# Substitutions in an antibody Fv modelled against ferrous iron transport protein A

The binder covered a surface of strands, loops and a helix edge on ferrous iron transport protein A from an Acidobacteriota bacterium, where nonpolar side chains lay between charged ones. Nothing was measured in the laboratory: every structure and outcome came from computational prediction.

Target sequence: MHLVSSSDGHRPLSSLREGEHGVVVEMRAPEPGRADRLLALGVTPGARVTMVQTFPGVVFLCDQTKLAVERRVADAILVGPRWNRS

Starting Fv, heavy and light chains: VH: EVQLVESGGGLVQPGGSLRLSCVASGLSYGGYAMSWVRQAPGKGLEWVSAILLILNSTYYSDSVKGRFTISRDSSMNTLYLQMDSLRVEDTAVYFCARGRWLYDRSSGYYTLYMDYWGQGTLVTVSS VL: QSVVTQPPSVSAAPGQKVTISCSGGSFDDDDIYVSWYQQLPGTAPKLLIYDNDIRRSGIPDRFSGSKSGTSATLDITGLQTGDEADYYCGTSGGPTPSVVFGGGTKLTVL

Predicted complex (target, then binder):
């Protein structure tokens, strides 16, 4: 198994392939209310995500909850390489 | 690209007060924490305080809790550290730092690290 | 509060390798994470490594980190005179956000 590279690997949630994992590290929410809405859905720094569906919309697991968002919302969620937390 | 500039350091007597400022540029609003970290002359680093920007929640080391207050200006990219009841042992260079925080629901743990640092401002507490 | 321990100094010749250790009472907890910082003389600290072993973008690959058992390490290979600095580990993990720094290690390149 190849672990995450030694470079900084933050990337948009929308870039994950189906079945790929990540950990939320940032939400880019320039408009008021987007960050609050994402927080209310459990999308916070440290939440563990798994991509389920990339088309026609983005569906992902966030901890134990399946969420559906538009691609432009998924573009604004950055995920990082902290996935081997045992 | 991220730049952090501290100001407000100086000489103050024990029991006095001082307010530090940190002007930040290049910040995004999501996912970051802002911290103060200090270094006494000839000594190591000591984490002082942080504010988690999305949550707007504040945290302090035990050495400063109740005496220091971290805050920020909601309309500007400015972080503050209000320091009251200053002691000689508070003498240090105070760094403003940006970092990332994560909360892992399975462990209940927060983690924090600092990826950008200012150059520091010196606070001297002396009679 | 836990004490995080580093050797006070290490030295090696240019081109060689050094290992800087960082240890504490809680390091066997997999939910505790370590970051490493370089402080060149007269400057602010700079992040090298976060999340135990993830190198920050722009840091040369001759810097690497690991965490195993009761300790964490920073390895620096191919030492250069410009690597002469103080190095700190920072540990984080708990019910509230905080960082506990080690006491620092002075690296001398002879």
């Amino acid at each position: 198994m190849h672990l995450v590279s030694s470079s900084d690997g933050h990337r948009p949630l929308s870039s994950l392939r189906e079945g790929e994992h990540g950990v939320v590290v940032e939400m880019r929410a320039p408009e008021p209310g987007r960050a609050d809405r994402l927080l209310a859905l459990g999308v916070t720094p440290g939440a563990r995500v798994t991509m389920v569906q990339t088309f026609p919309g983005v569906v992902f697991l966030c901890d134990q909850t399946k969420l559906a968002v538009e691609r432009r919302v998924a573009d604004a969620i950055l995920v990082g390489p902290r996935w081997n937390r045992s | 690209e991220v730049q952090l500039v501290e100001s407000g350091g100086g000489l103050v007597q024990p029991g006095g007060s001082l307010r530090l400022s940190c002007v930040a540029s290049g910040l995004s609003y999501g996912g970051y924490a802002m911290s103060w970290v200090r270094q006494a002359p000839g000594k190591g680093l000591e984490w002082v305080s942080a504010i988690l920007l999305i949550l707007n929640s504040t945290y302090y080391s035990d050495s400063v809790k109740g005496r220091f207050t971290i805050s920020r200006d909601s309309s500007m990219n400015t972080l503050y550290l209000q320091m009251d009841s200053l002691r000689v042992e508070d003498t240090a260079v105070y760094f403003c730092a940006r970092g990332r925080w994560l909360y892992d629901r399975s462990s209940g743990y927060y983690t924090l690290y600092m990826d950008y640092w200012g150059q520091g401002t010196l606070v001297t507490v002396s009679s | 509060q836990s004490v995080v321990t580093q050797p006070p100094s290490v030295s090696a010749a240019p081109g060689q390798k050094v290992t800087i250790s960082c240890s504490g009472g809680s390091f066997d907890d997999d939910d505790i994470y370590v970051s490493w910082y370089q402080q060149l003389p007269g400057t602010a600290p700079k992040l090298l490594i976060y999340d135990n072993d993830i190198r920050r973008s722009g840091i040369p690959d001759r810097f690497s980190g690991s965490k195993s058992g009761t300790s964490a390490t920073l390895d620096i290979t191919g030492l250069q005179t410009g690597d002469e600095a103080d190095y700190y580990c920072g540990t984080s993990g708990g019910p509230t956000p905080s960082v506990v720094f080690g006491g620092g290690t002075k690296l001398t390149v002879l």

Numbering is sequential along each chain. Binder residues are labelled heavy or light, and all others belong to the target. Each mutant was built on and compared with the working design, the best obtained up to that point.

## 1. Heavy Tyr103 to Asn and Ser106 to Thr

Introduced together into CDR-H3, heavy Tyr103 to Asn and Ser106 to Thr compromised predicted affinity. Both positions kept their hydrogen bonds, to the Pro45 backbone and Arg48 respectively, but bonds elsewhere to Val25 and Glu26 disappeared. The two effects could not be separated, and neither substitution was kept.

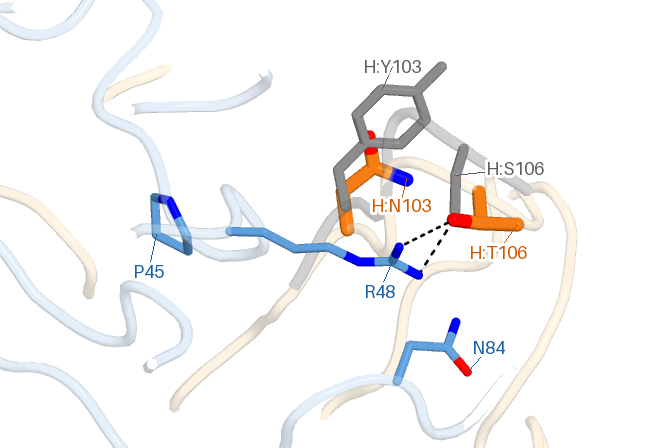
Heavy Tyr103 to Asn and Ser106 to Thr near Pro45 and Arg48, with old side chains gray, new ones orange and target residues blue. Here and below, any dashes link polar atoms that lie close in one sampled model; the text goes by what most predictions agree on, which may be fewer bonds.

## 2. Light Tyr33 to Arg

Following light Tyr33 to Arg, predicted affinity decreased sharply. The CDR-L1 tyrosine had rested against Arg82 and Arg85, whereas the mutant could not be placed reliably on the target. A positive charge beside two arginines was probably unfavorable, and tyrosine stayed.

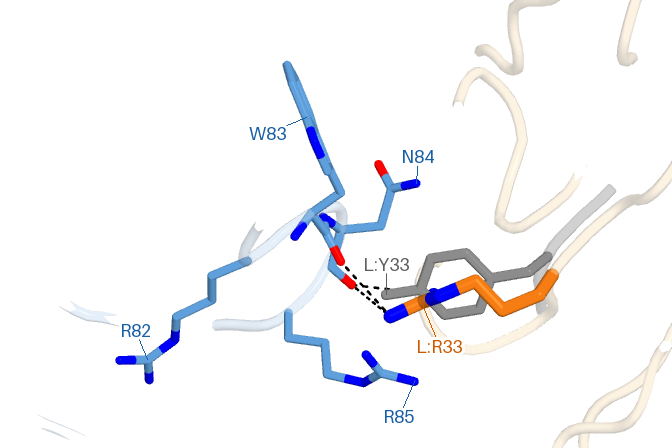
Light Tyr33 to Arg, with target Arg82, Trp83 and Arg85.

## 3. Light Ile54 to Val

Predicted affinity for the light Ile54 to Val mutant stayed about the same. This CDR-L2 side chain only grazed the target, at Pro81 before and at Ser7 and Asp8 afterwards, suggesting a peripheral role. Isoleucine was retained.

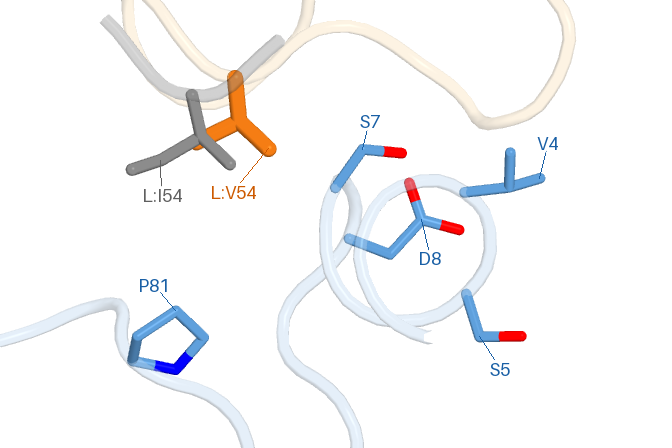
Light Ile54 to Val, with target Ser7, Asp8 and Pro81.

## 4. Heavy Ser106 to Pro

With heavy Ser106 to Pro, the binder was predicted to bind better. The serine's hydrogen bond to Arg48 gave way to packing against that residue, whose long side chain can accommodate a nonpolar neighbor. Elsewhere, heavy Gly30 gained a backbone hydrogen bond with Met27, and light Tyr50 met Asp8. This mutant became the working design.

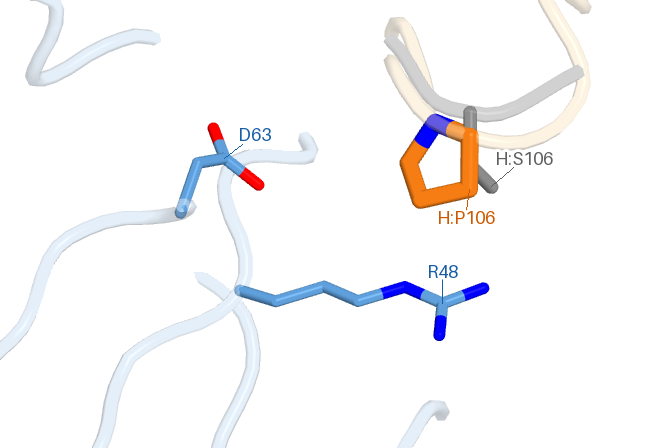
Heavy Ser106 to Pro, with target Arg48 and Asp63.

## 5. Heavy Thr111 to Tyr

Introducing heavy Thr111 to Tyr severely compromised modelled affinity. The CDR-H3 threonine had both hydrogen-bonded to and pressed against Arg82. Tyrosine contacted Trp83 instead, and distant bonds to Val25 and Met27 were lost. The ring was probably too large for the space beside Arg82, and it was discarded.

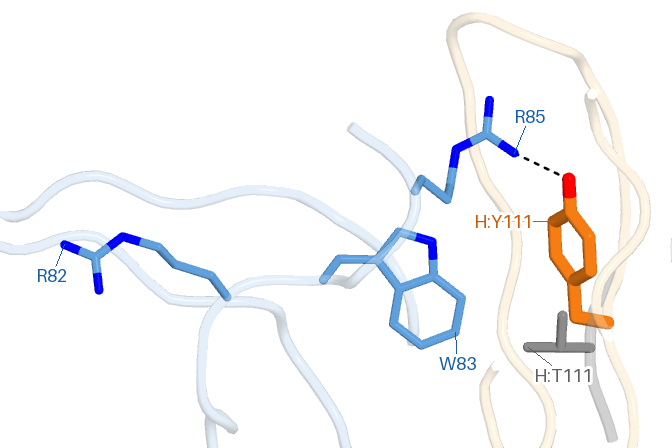
Heavy Thr111 to Tyr, with target Arg82, Trp83 and Arg85.

## 6. Light Tyr33 to Leu

After light Tyr33 to Leu, computed affinity fell steeply. Leucine made no lasting target contact, and Arg82 also lost its bonds to heavy Thr111 and light Asp51. Since neutral leucine fared badly as arginine had, the flat tyrosine ring itself appeared to hold Arg82 among its partners. Tyrosine again stayed.

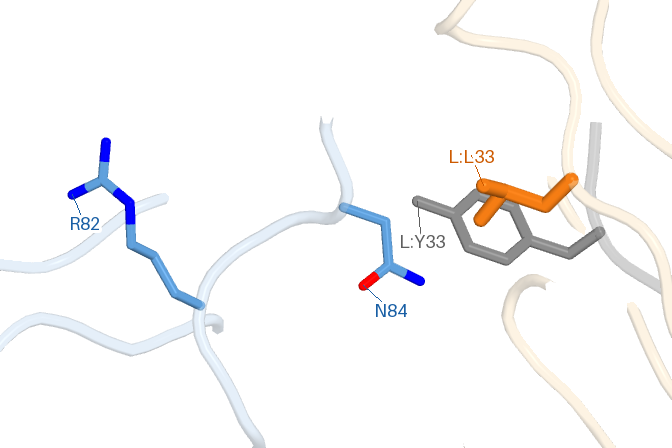
Light Tyr33 to Leu, with target Arg82 and Asn84.

## 7. Light Ile54 to Met

Predicted affinity for the light Ile54 to Met mutant was essentially unchanged. Isoleucine now lay against Asp8 and Pro81, and methionine kept only Pro81. This edge position seemed tolerant of different nonpolar side chains, and the substitution was not adopted.

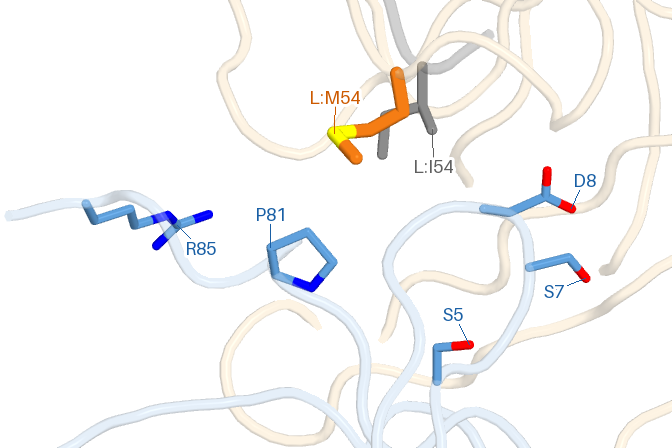
Light Ile54 to Met, with target Asp8 and Pro81.

## 8. Heavy Ser28 to Asn and Gly30 to Trp

With heavy Ser28 to Asn and Gly30 to Trp in CDR-H1, the binder was expected to bind better. Serine had made no persistent contact in the working design, whereas asparagine hydrogen-bonded to Glu26 and the Met27 backbone. Glycine had offered only a backbone bond to Met27. Tryptophan settled among Val24, Glu26, Met27, Pro30, Leu39, Val43, Thr44 and Pro45, a largely nonpolar patch suited to a broad ring. Neither substitution could be credited alone, and both were carried forward.

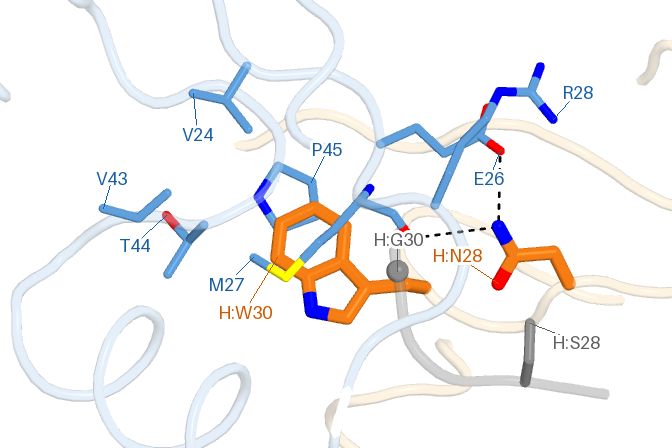
Heavy Ser28 to Asn and Gly30 to Trp, with target Val24, Glu26, Met27, Val43 and Pro45.

## 9. Heavy Ile54 to Val

Introduced into CDR-H2, heavy Ile54 to Val conserved predicted affinity. The shorter side chain lost Pro45 but still reached Leu39 on the helix. New contacts from heavy Tyr29 to Pro30 and heavy Arg105 to Gly42 may have compensated. Isoleucine remained.

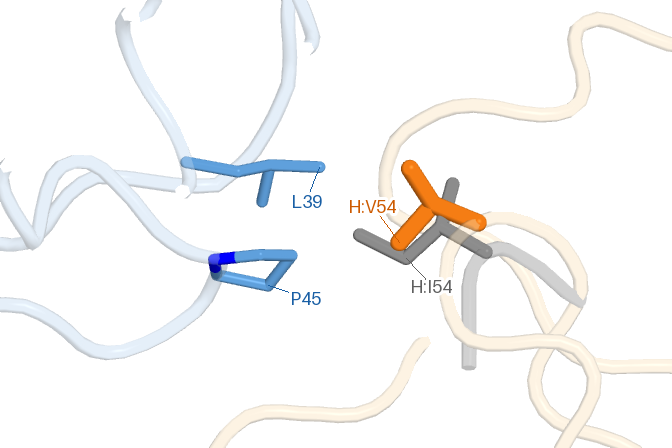
Heavy Ile54 to Val, with target Leu39 and Pro45.

## 10. Light Asp51 to Tyr

Following light Asp51 to Tyr, modelled affinity decreased. The CDR-L2 aspartate had formed a salt bridge with Arg82, which uncharged tyrosine could not replace. Heavy Leu102 and Thr111 also lost hold of Arg82, suggesting that these contacts were interdependent. Aspartate was kept.

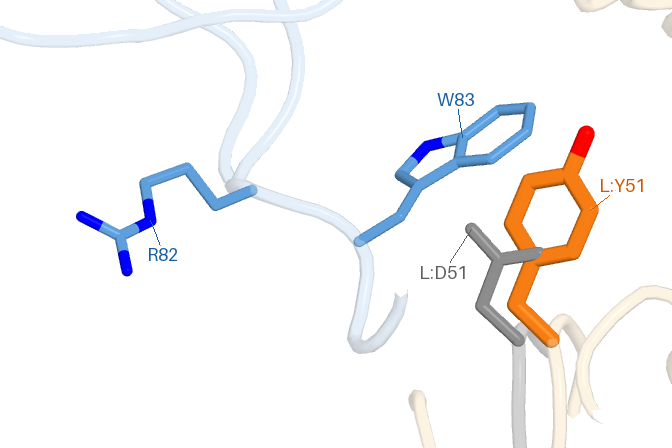
Light Asp51 to Tyr, with target Arg82 and Trp83.

## 11. Heavy Tyr103 to Gly and Thr111 to Glu

Predicted affinity for the heavy Tyr103 to Gly and Thr111 to Glu mutant went far down. The original residues had engaged the Pro45 backbone and Arg82, but the mutant yielded no dependable binding arrangement. Glycine may have loosened CDR-H3, or glutamate may have fitted poorly despite its complementary charge. Both were dropped.

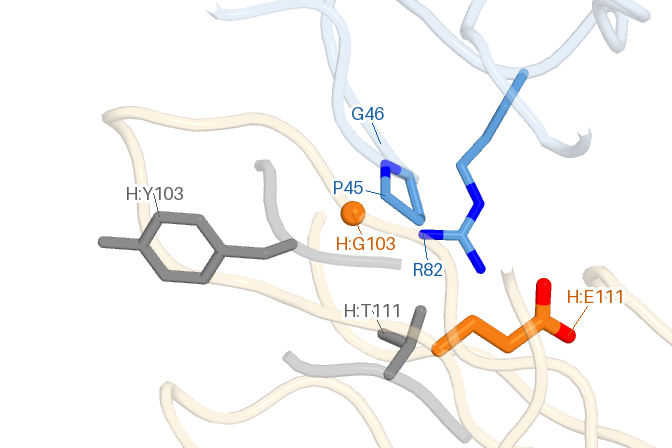
Heavy Tyr103 to Gly and Thr111 to Glu, laid onto the earlier design's pose, with target Pro45, Gly46 and Arg82.

## 12. Heavy Tyr103 to Asn

With heavy Tyr103 to Asn alone, the binder was predicted to bind worse. The backbone bond to Pro45 survived, although heavy Asn28 lost its bond to Met27. Local contacts did not explain the decline. The ring may have supported the loop's shape, and tyrosine was retained.

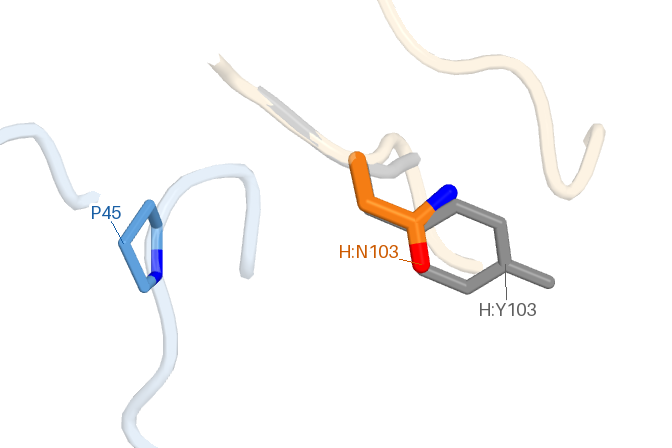
Heavy Tyr103 to Asn, with target Pro45.

## 13. Light Ser57 to Ala

Introducing light Ser57 to Ala left computed affinity about where it was. A backbone hydrogen bond from this CDR-L2 position to Asp8 faded to a glancing contact, so it probably contributed little. The working design was unchanged.

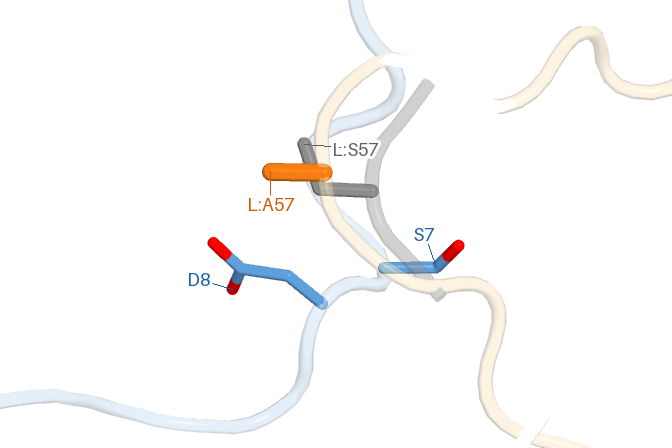
Light Ser57 to Ala, with target Ser7 and Asp8.

## 14. Heavy Ile54 to Trp and Arg105 to Phe

After heavy Ile54 to Trp and Arg105 to Phe, predicted affinity decreased greatly, and no credible complex emerged. Isoleucine had lain against Leu39 and Pro45. Arginine, in CDR-H3, had formed a salt bridge with Asp63 and hydrogen bonds to Thr44 and the Gly42 backbone, none of which phenylalanine could supply. Crowding by tryptophan was also possible, so the cause remained unresolved. Neither was kept.

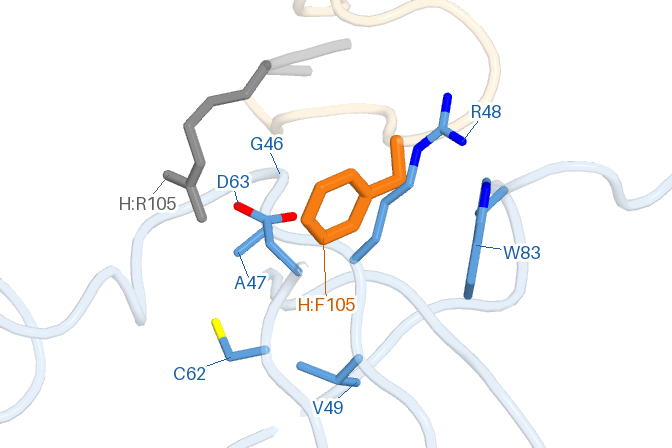
Heavy Arg105 to Phe, laid onto the earlier design's pose, with target Arg48, Cys62 and Asp63.

## 15. Light Asp51 to Glu

Predicted affinity for the light Asp51 to Glu mutant went down. Glutamate preserved the charge but lost the salt bridge, merely brushing Arg82 and Arg85. Together with the tyrosine result, this suggested that the site needed both aspartate's charge and its short reach. Aspartate stayed.

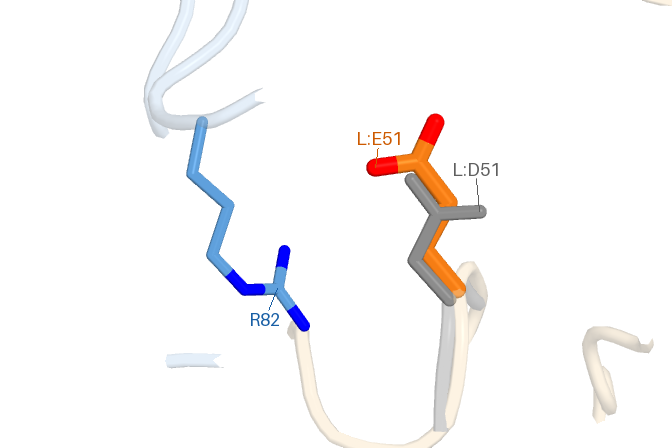
Light Asp51 to Glu, with target Arg82.

## 16. Heavy Pro106 to Trp

With heavy Pro106 to Trp, the binder was expected to bind about as well as before. Tryptophan still leaned on Arg48, reached Gln64 and hydrogen-bonded to Asp63. However, heavy Arg105 lost its bonds to Gly42 and Thr44, perhaps cancelling those gains. Proline remained.

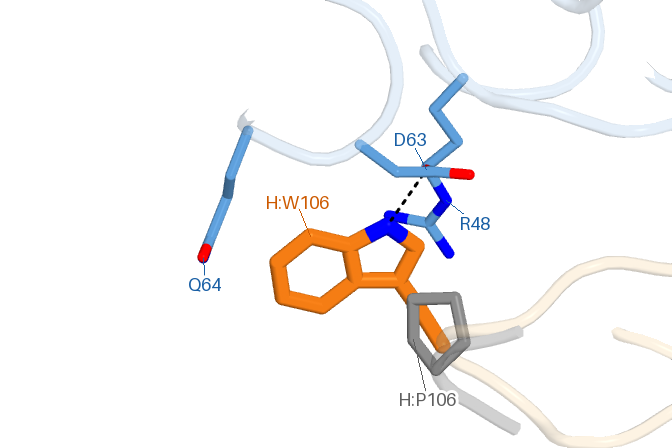
Heavy Pro106 to Trp, with target Arg48, Asp63 and Gln64.

## 17. Heavy Asp104 to Glu and Thr111 to Arg

Introduced together, heavy Asp104 to Glu and Thr111 to Arg badly compromised predicted affinity. Glutamate preserved the CDR-H3 salt bridge with Arg48, but arginine found no stable partner, and heavy Leu102 and light Tyr33 also parted from Arg82. A long cation beside Arg82 was the likelier cause, though it was not tested alone. Both were discarded.

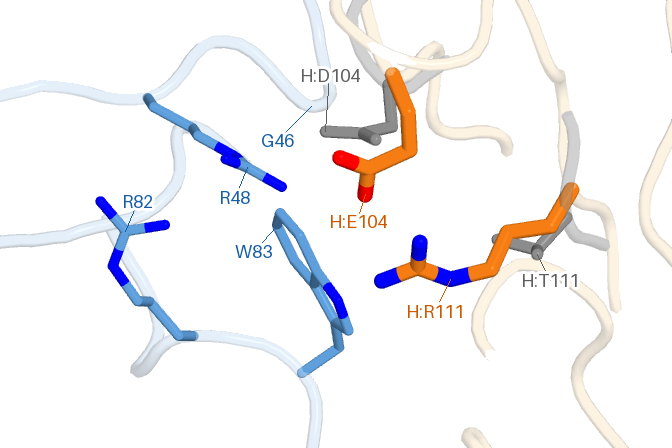
Heavy Asp104 to Glu and Thr111 to Arg, with target Arg48 and Arg82.

## 18. Heavy Trp101 to Tyr

Following heavy Trp101 to Tyr, modelled affinity increased. Both aromatic side chains rested on Pro45, so the local CDR-H3 contact did not explain the gain. Heavy Asn28 and Tyr29 newly reached Pro30, suggesting that the smaller ring let CDR-H1 settle closer. The substitution was kept.

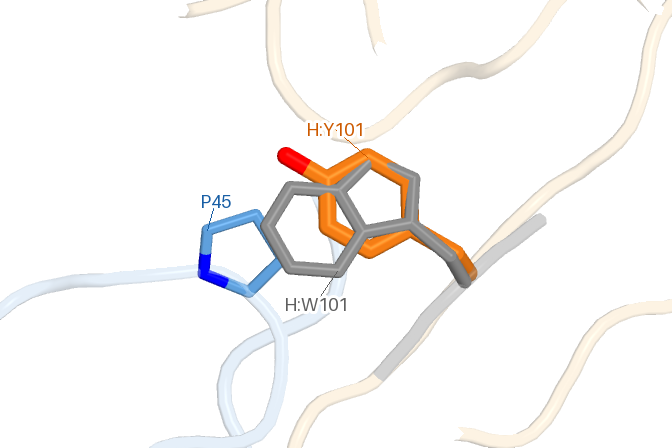
Heavy Trp101 to Tyr, with target Pro45.

## The final design and the target's preferences

The best design combined heavy Ser28 to Asn, Gly30 to Trp, Trp101 to Tyr and Ser106 to Pro with an unchanged light chain. Its interface was modelled with confidence, and it was predicted to bind far better than the starting Fv.

Final sequences: VH: EVQLVESGGGLVQPGGSLRLSCVASGLNYWGYAMSWVRQAPGKGLEWVSAILLILNSTYYSDSVKGRFTISRDSSMNTLYLQMDSLRVEDTAVYFCARGRYLYDRPSGYYTLYMDYWGQGTLVTVSS VL: QSVVTQPPSVSAAPGQKVTISCSGGSFDDDDIYVSWYQQLPGTAPKLLIYDNDIRRSGIPDRFSGSKSGTSATLDITGLQTGDEADYYCGTSGGPTPSVVFGGGTKLTVL

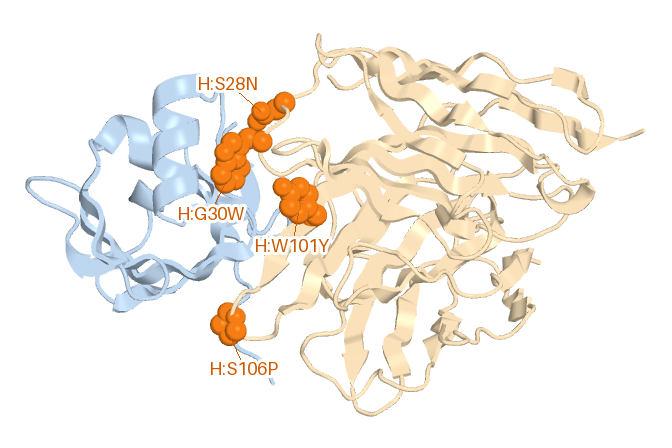
The final complex, with the target pale blue, the binder pale orange and side chains that differ from the start as orange spheres.

The predictions favored a closely fitted set of partners around target Arg82: an aromatic tyrosine at light 33, a short aspartate at light 51 and a small, hydrogen-bonding threonine at heavy 111. Every mutant that altered one of these fared worse.

On the nonpolar patch around Leu39 and Pro45, they favored tryptophan at heavy 30, paired with asparagine at heavy 28 bonding to Glu26 and Met27. Tyrosine was preferred at heavy 101 and 103, and isoleucine or valine served at heavy 54. Arg48 was met by an acid at heavy 104 and by proline or tryptophan at heavy 106. Arginines at heavy 100 and 105 complemented Glu26 and Asp63, although neither was tested alone. Light 54 and 57 tolerated modest changes without gain.

Overall, the predictions favored covering the nonpolar patch while preserving the salt bridges, and avoiding extra bulk, added positive charge or loss of the aromatic ring beside Arg82.